# Side-chain substitutions in a minibinder against a DUF4376 protein

The target was a DUF4376 domain-containing protein from an unclassified Aureimonas.

Target sequence: METSMRIDLSLEEAAALVALASPLVESTFFDGDGLVFADEAEFQRVSNLHANPVEASERAFGSAKRAKSAAVNAKREAIIAAGYHHNFGGTIGTRILDQRGPEDVTSWLALKLMAQDLNSSDQGDTLLPIRDANNSTFSAKSTAVEASMSDMGSWRARILARSWVLKDEITAAADQAALDAIDINDGWPE

Starting binder sequence: MSEEKEKKTAKKFEKEIEEIVDKDGGIPEDIPEFVKKISKHPDLSKKTAIELFNYLIYLLYEKN

Computed backbone of the complex, before any changes:
Amino acid sequence: METSMRIDLSLEEAAALVALASPLVESTFFDGDGLVFADEAEFQRVSNLHANPVEASERAFGSAKRAKSAAVNAKREAIIAAGYHHNFGGTIGTRILDQRGPEDVTSWLALKLMAQDLNSSDQGDTLLPIRDANNSTFSAKSTAVEASMSDMGSWRARILARSWVLKDEITAAADQAALDAIDINDGWPE
Amino acid sequence: MSEEKEKKTAKKFEKEIEEIVDKDGGIPEDIPEFVKKISKHPDLSKKTAIELFNYLIYLLYEKN
Repeated sequence: METSMRIDLSLEEAAALVALASPLVESTFFDGDGLVFADEAEFQRVSNLHANPVEASERAFGSAKRAKSAAVNAKREAIIAAGYHHNFGGTIGTRILDQRGPEDVTSWLALKLMAQDLNSSDQGDTLLPIRDANNSTFSAKSTAVEASMSDMGSWRARILARSWVLKDEITAAADQAALDAIDINDGWPE
Repeated sequence: MSEEKEKKTAKKFEKEIEEIVDKDGGIPEDIPEFVKKISKHPDLSKKTAIELFNYLIYLLYEKN
């Protein structure tokens, strides 16, 4: 047999190299003693990563950045999914307004437009029904409805802006220590 | 039996592999942690751990 396209590695070493070399282009397998390649170009690429620790370190750092940026996305989505907490005051108190999907967003926008029309027509004391995340319906003045919808929009915009700031910091991080110092759990709107 | 427990455990990890490959952003850091977990697992033989790793490699090709 001619010299096979293989890199001799333990299972754990192979896992690290596969992670570093991702995404893979051609079928590769681990035979228990090493990675075995079917494609010459892929073999050369992965062999260069294995042989060049500086290039491998640079790829690992890039992967760490992508992972942290994806974690920012996940955090953003979790905060939005928890819903907007608004204090209506008085006997109404704090209510959670759903952000479960596009239909919720559309319904809130429609309600805001109605409240704006009422408010501009000196009918701001008109009571409008609101259904909270607990499926409880309450009534609030049109002025309070418009304010709550504006505050919810501002809350959502601040969540997006925070995610952009975090992603920019991740992109700008010069080394792993700088990347590790970025706390993606901090600074989110209440 | 041990063989039945191994098959059940292996199927659980096959689903985990599919989740790793499907994650938004393709987070490669999960691969070494996953392989470390299956290489140490008391219900998995070395042969089965290698088979699971190769399933992961195969899906990485198929996905990309």

All structures and outcomes described here were predicted by computation, and none was measured.

## Helix 2 and the end of helix 3

As a result of Val35Trp in the binder, predicted affinity fell sharply. Valine, in helix 2, had rested against the target's helical Leu11 and Ala15. Tryptophan reached the same residues, and binder Pro32 gained contact with target Ala16. The contacts did not explain the loss, although an indole may be too bulky between closely packed helices. The starting design remained the current lead.

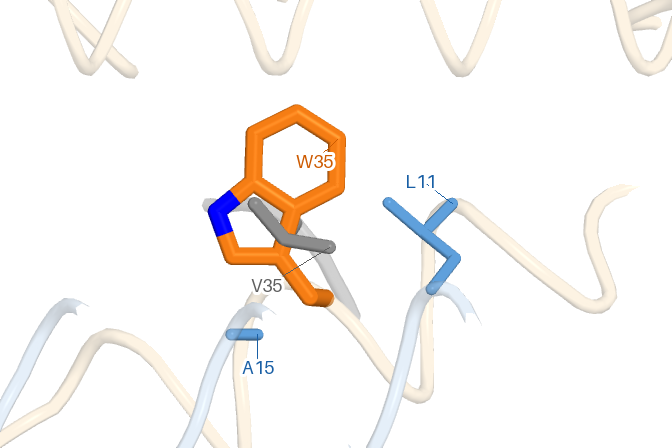
Val35Trp beside target Leu11 and Ala15, with the old side chain gray, the new one orange and target residues blue. Throughout, dashed lines are the polar contacts of just the one model drawn; the text counts only contacts that most of the models share.

In the Ser39Asp/Tyr61Arg mutant, predicted recognition of the target improved. Serine in helix 2 had only grazed target Leu11 and Glu12, whereas aspartate packed on Leu11, despite lying near the like charge of Glu12. In helix 3, arginine kept tyrosine's contacts with the target loop at Leu24, Val25 and Glu26, but not Ser27. Its positive charge may have suited Glu26, although neither substitution was tested alone. Both were carried forward in the current lead.

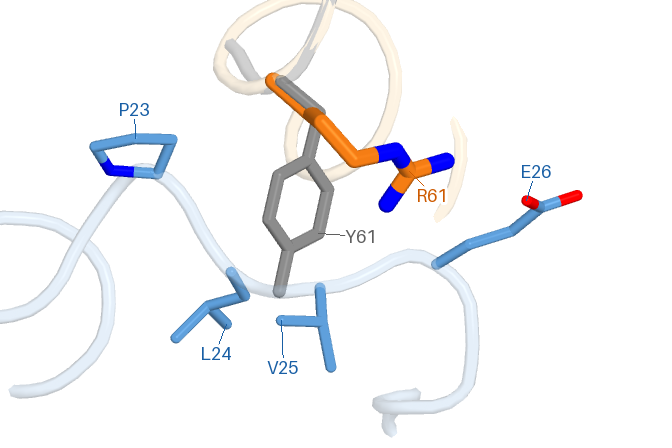
Tyr61Arg near target Pro23, Leu24, Val25 and Glu26, with the old binder laid onto the new pose.

## Helix 3 around the target's Phe30

Modelled binding after Ile50Phe was weaker, and the substitution was dropped. Isoleucine had lain along the target loop formed by Phe30, Asp31 and Gly32. Phenylalanine reached target Leu11 but left Asp31, suggesting that a flat ring followed this loop less well than a branched aliphatic chain.

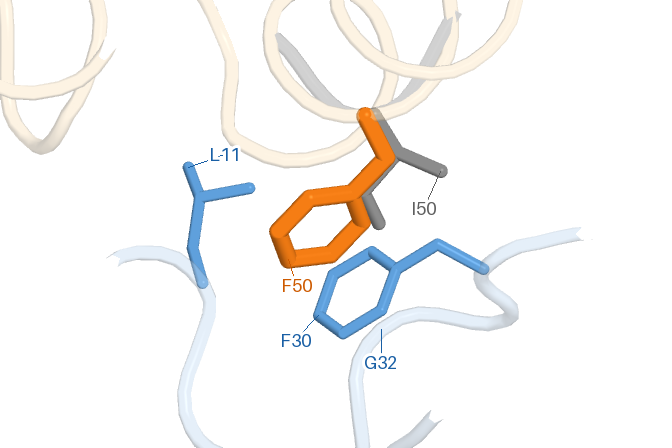
Ile50Phe with target Leu11, Phe30 and Gly32.

Asn54Val caused a large loss of predicted affinity and was discarded. Asparagine had both packed against target Phe30 and hydrogen-bonded to its backbone. With valine, the binder could not be placed reliably on the target. Valine's side chain cannot form hydrogen bonds, so the loss of this polar anchor was a likely cause.

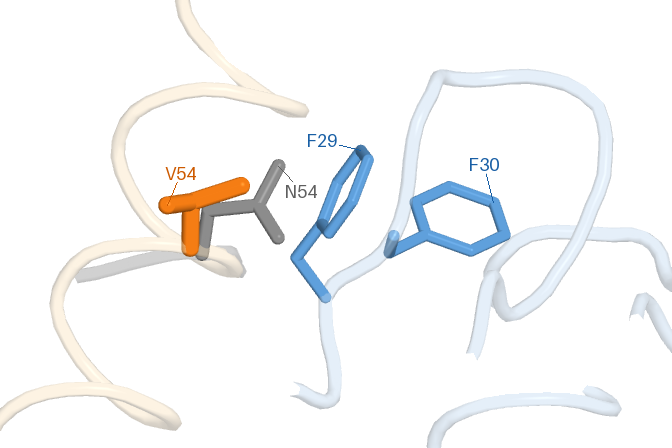
Asn54Val beside target Phe29 and Phe30.

The Ile50Tyr mutant was predicted to recognize the target less well than the current lead, which was retained. Like phenylalanine, tyrosine touched target Leu11, Phe30 and Gly32 and gave up Asp31. Two similar results suggested that the ring's shape was the difficulty, with or without a hydroxyl.

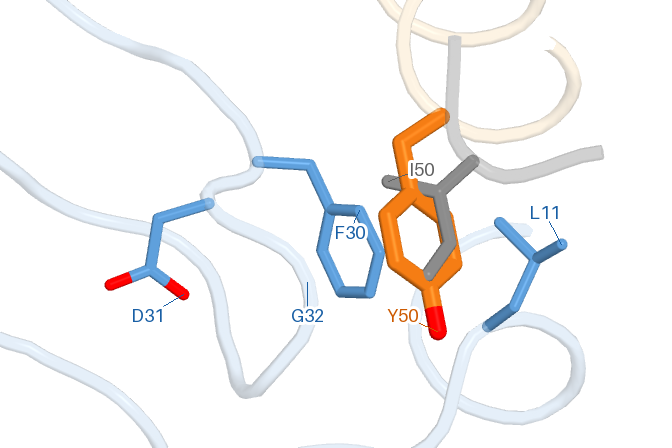
Ile50Tyr with target Leu11, Phe30, Asp31 and Gly32.

After Phe53Leu/Asn54Asp, computed binding was greatly reduced, and neither substitution was kept. Binder Phe53 had occupied a hydrophobic patch made of target Leu11, Ala14, Ala15, Val18 and Phe30, but the mutant had no dependable bound arrangement. Leucine may have underfilled the patch, while aspartate replaced a hydrogen-bonding amide with a charge. Their effects could not be separated.

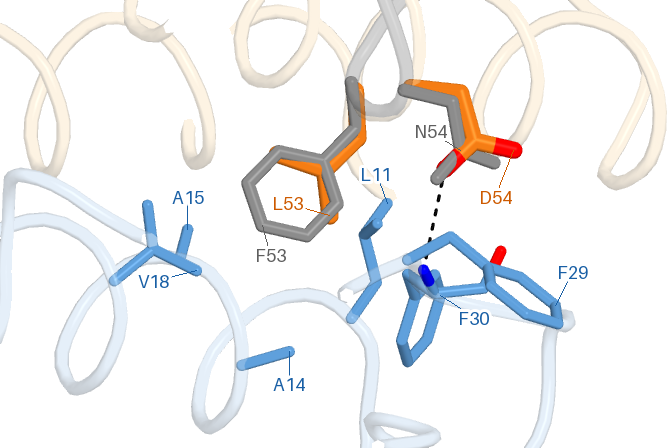
Phe53Leu/Asn54Asp among target Leu11, Ala14, Ala15, Val18, Phe29 and Phe30.

With Asp39Gln/Phe53Asp, expected affinity dropped steeply, and the current lead stood. Glutamine removed the negative charge near target Glu12, but aspartate put one where Phe53 had met nonpolar side chains. No convincing complex emerged. Burying a carboxylate is costly, which made position 53 the likelier cause, though this was not isolated.

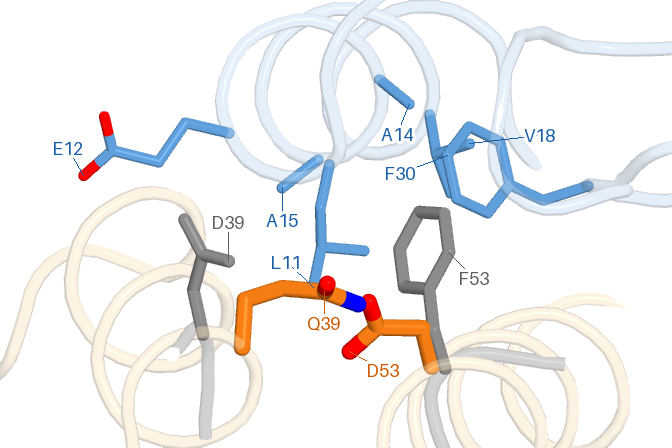
Asp39Gln/Phe53Asp laid onto the earlier pose, with target Leu11, Glu12, Ala14, Ala15, Val18 and Phe30.

In the Phe53Tyr/Arg61His mutant, predicted recognition was far poorer, and the pair was set aside. Tyrosine added a hydroxyl to the ring that had filled the hydrophobic patch. Histidine shortened the side chain that had lain along target Leu24, Val25 and Glu26 and largely removed its charge. The binder's position became uncertain, and either change could have been responsible.

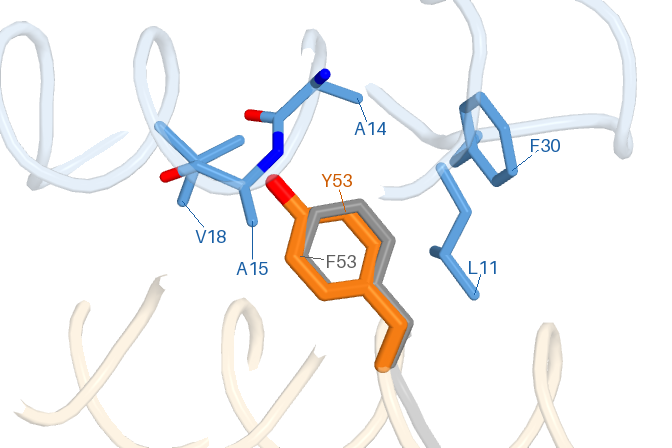
Phe53Tyr from the double mutant laid onto the earlier pose, with target Leu11, Ala14, Ala15, Val18 and Phe30.

Modelled binding after Phe53Tyr alone was also much weaker, leaving the current lead unchanged. Again no reliable placement was found, so the hydroxyl sufficed to explain the preceding result, and the effect of histidine stayed unknown. The patch around target Ala14 and Val18 apparently offered too little room, or no partner, for a polar tip.

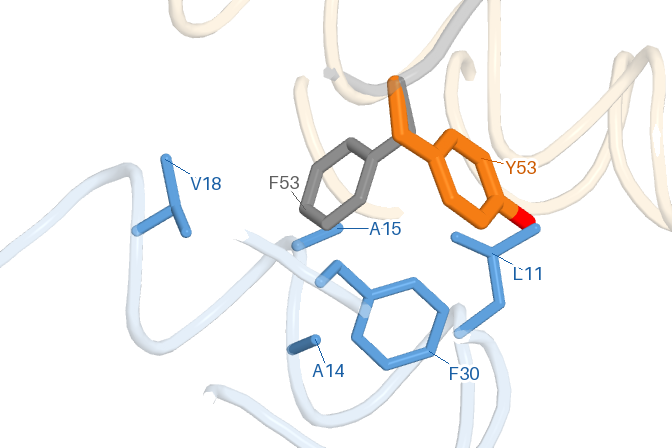
The single Phe53Tyr mutant laid onto the earlier pose, with target Leu11, Ala14, Ala15, Val18 and Phe30.

## Helix 2 along the target's alanines

As a result of Pro32Val, predicted affinity rose. Proline had only brushed target Ala15, Ala16 and Ala19. Valine settled against Ala16, while binder Ile31 lost contact with target Ala15. A small branched side chain plausibly suited this shallow surface, and restoring a backbone NH may have steadied helix 2. Val32 joined Asp39 and Arg61 in the current lead.

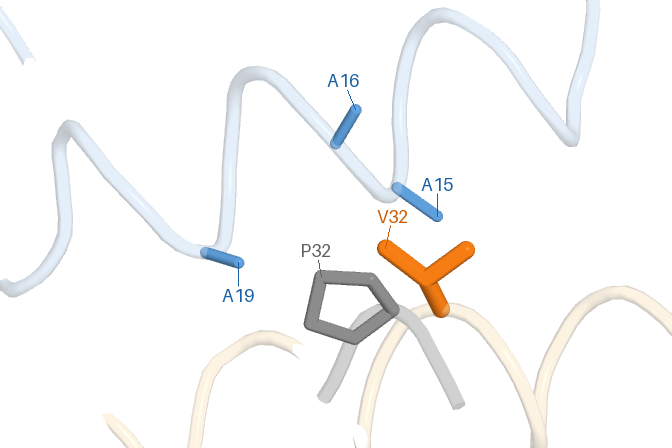
Pro32Val facing target Ala15, Ala16 and Ala19.

The Pro28Tyr/Val35Ala mutant was predicted to recognize the target about as well as the current lead and was not adopted. Proline had scarcely reached target Ala19, whereas tyrosine spread over Ala16, Ala19, Leu20, Ala60 and Ser63. Alanine, however, largely surrendered valine's packing on target Leu11 and Ala15, which binder Ile38 and Ile31, respectively, now touched. A gain at one position may have offset a loss at the other.

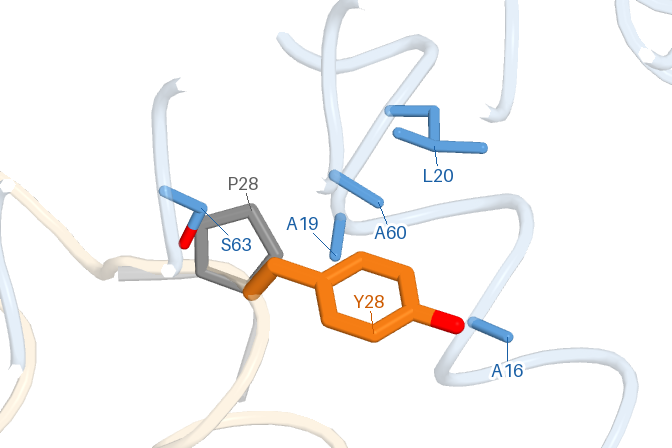
Pro28Tyr with target Ala16, Ala19, Leu20, Ala60 and Ser63, the old binder laid onto the new pose.

## Helix 3 and the target's loops

After Ile57Met, computed binding weakened, so isoleucine stayed. It had packed on target Val18, and methionine extended further to Thr28, Phe29 and the strand residue Leu35. Broader contact thus brought no benefit, perhaps because a flexible chain is more costly to fix in place.

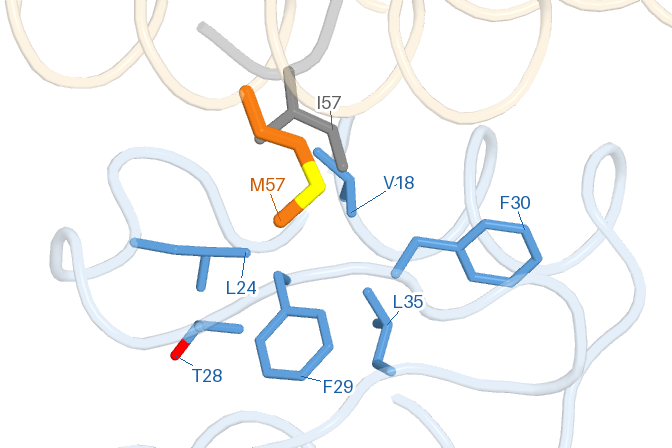
Ile57Met among target Val18, Leu24, Thr28, Phe29, Phe30 and Leu35.

Phe53Trp/Asn54Trp brought a large fall in predicted affinity and was rejected. Bulky indoles replaced both the ring in the hydrophobic patch and the amide bonded to the backbone of target Phe30. No trustworthy bound structure resulted. Crowding and loss of the hydrogen bond were both plausible causes.

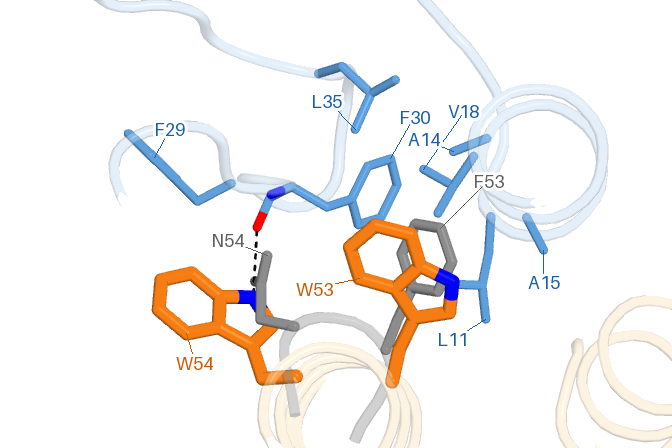
Phe53Trp/Asn54Trp with target Leu11, Ala14, Ala15, Val18, Phe29, Phe30 and Leu35.

In the Pro28Arg/Leu60Ala mutant, predicted recognition was poorer, and the current lead was kept. Arginine found no steady partner where proline had grazed target Ala19. Leucine's packing on target Ser22 disappeared, and the binder shifted, with the backbones of its Ala60 and Glu62 hydrogen-bonding to that of target Leu24. Binder Arg61 also left target Val25. The new bonds apparently did not compensate for the disturbed packing, though neither substitution could be singled out.

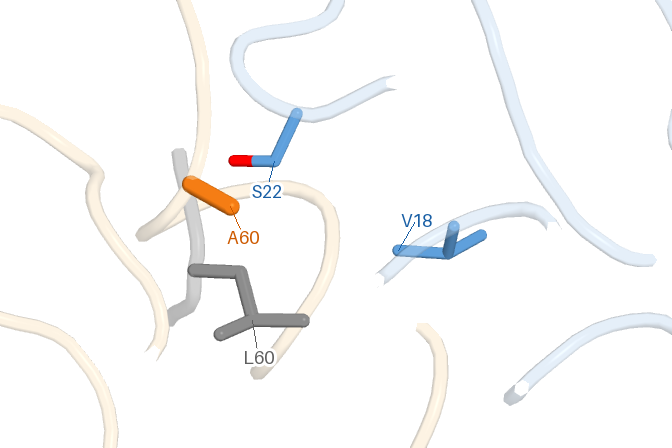
Leu60Ala near target Val18 and Ser22.

Modelled binding after Ile50Asn/Leu60Asn was much reduced, and both were discarded. Asn50 held target Phe30 but lost Asp31 and Gly32, while Asn60 only skimmed target Ser22 and Pro23. Binder Val32 also parted from target Ala16. Exchanging nonpolar side chains for amides probably loosened the packing of helix 3.

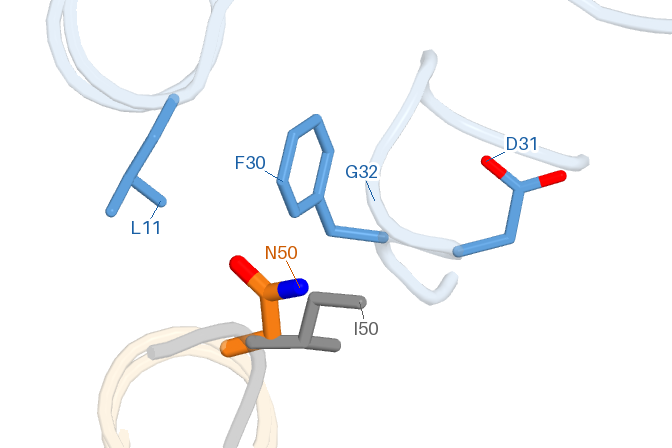
Ile50Asn with target Leu11, Phe30, Asp31 and Gly32.

## Helix 2 and position 61

As a result of Ile31Phe/Val35Thr, expected affinity fell greatly, and the current lead was unchanged. Phenylalanine still met target Ala19, threonine still met Leu11 and Ala15, and binder Ile38 gained contact with target Leu11. The contacts gave no clear explanation. Threonine may have buried an unpaired hydroxyl, or the ring may have fitted the flat alanine surface poorly.

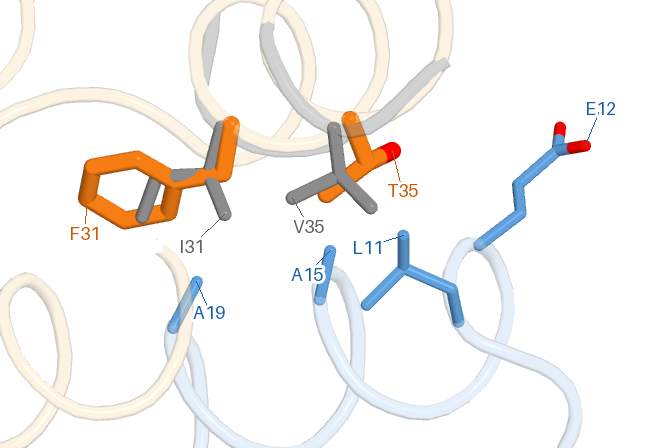
Ile31Phe/Val35Thr with target Leu11, Glu12, Ala15 and Ala19, the old binder laid onto the new pose.

In the Val32Ala/Arg61Leu mutant, predicted recognition was far poorer, and neither substitution was retained. Alanine lost valine's contact with target Ala16. Leucine touched target Leu24 and Glu26 in place of Val25 and Glu26, without a charge to complement the glutamate. Binder Phe53 also lost target Val18, suggesting that these changes together unsettled the central packing.

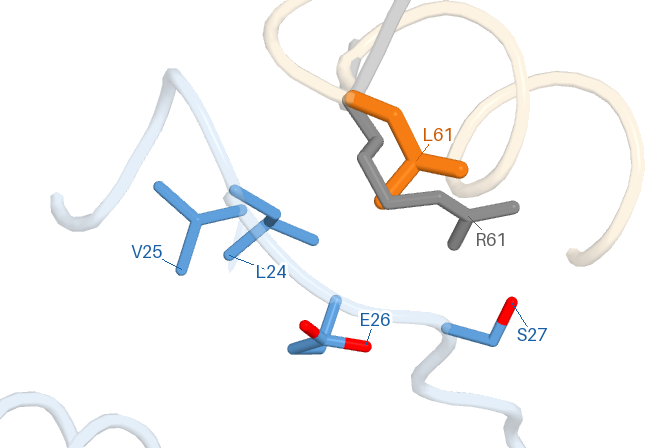
Arg61Leu with target Leu24, Val25, Glu26 and Ser27, the old binder laid onto the new pose.

## What the target favors

The best design carried Pro32Val/Ser39Asp/Tyr61Arg. It had a confidently modelled interface and was predicted to bind far better than the starting design.

Final binder sequence: MSEEKEKKTAKKFEKEIEEIVDKDGGIPEDIVEFVKKIDKHPDLSKKTAIELFNYLIYLLREKN

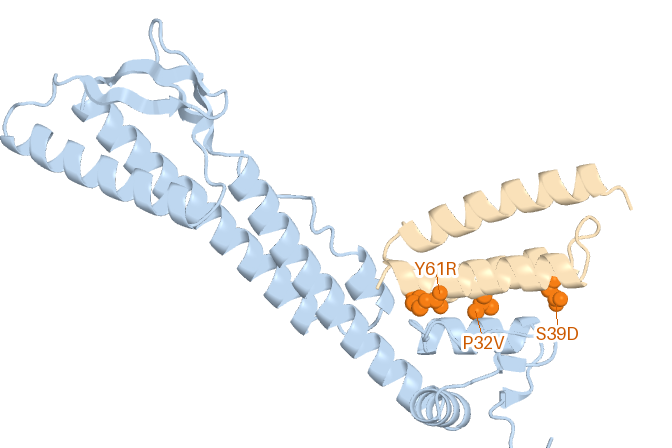
The final complex, with the target pale blue, the binder pale orange and the side chains changed from the start as orange spheres.

The predictions favored a core of binder Phe53 in the target's hydrophobic patch and binder Asn54 bonded to the backbone of target Phe30. Every mutant that altered either lost its reliable placement, including the single changes to Tyr53 and Val54. Around this core, isoleucine was preferred to aromatic rings at binder position 50 and to methionine at 57.

Along the target helix, the predictions favored compact nonpolar side chains: binder Val32 against target Ala16, Val35 against Leu11 and Ala15, and, less certainly, Ile31 against Ala19. Binder Leu60 and Arg61 suited the target loop from Ser22 to Glu26, and Asp39 was tolerated beside target Glu12, although the evidence for these came from paired substitutions. The predictions argued against polar groups in the hydrophobic patch, loss of the amide at binder position 54, and extra bulk at 35, 50 or 57, even where it widened the contact.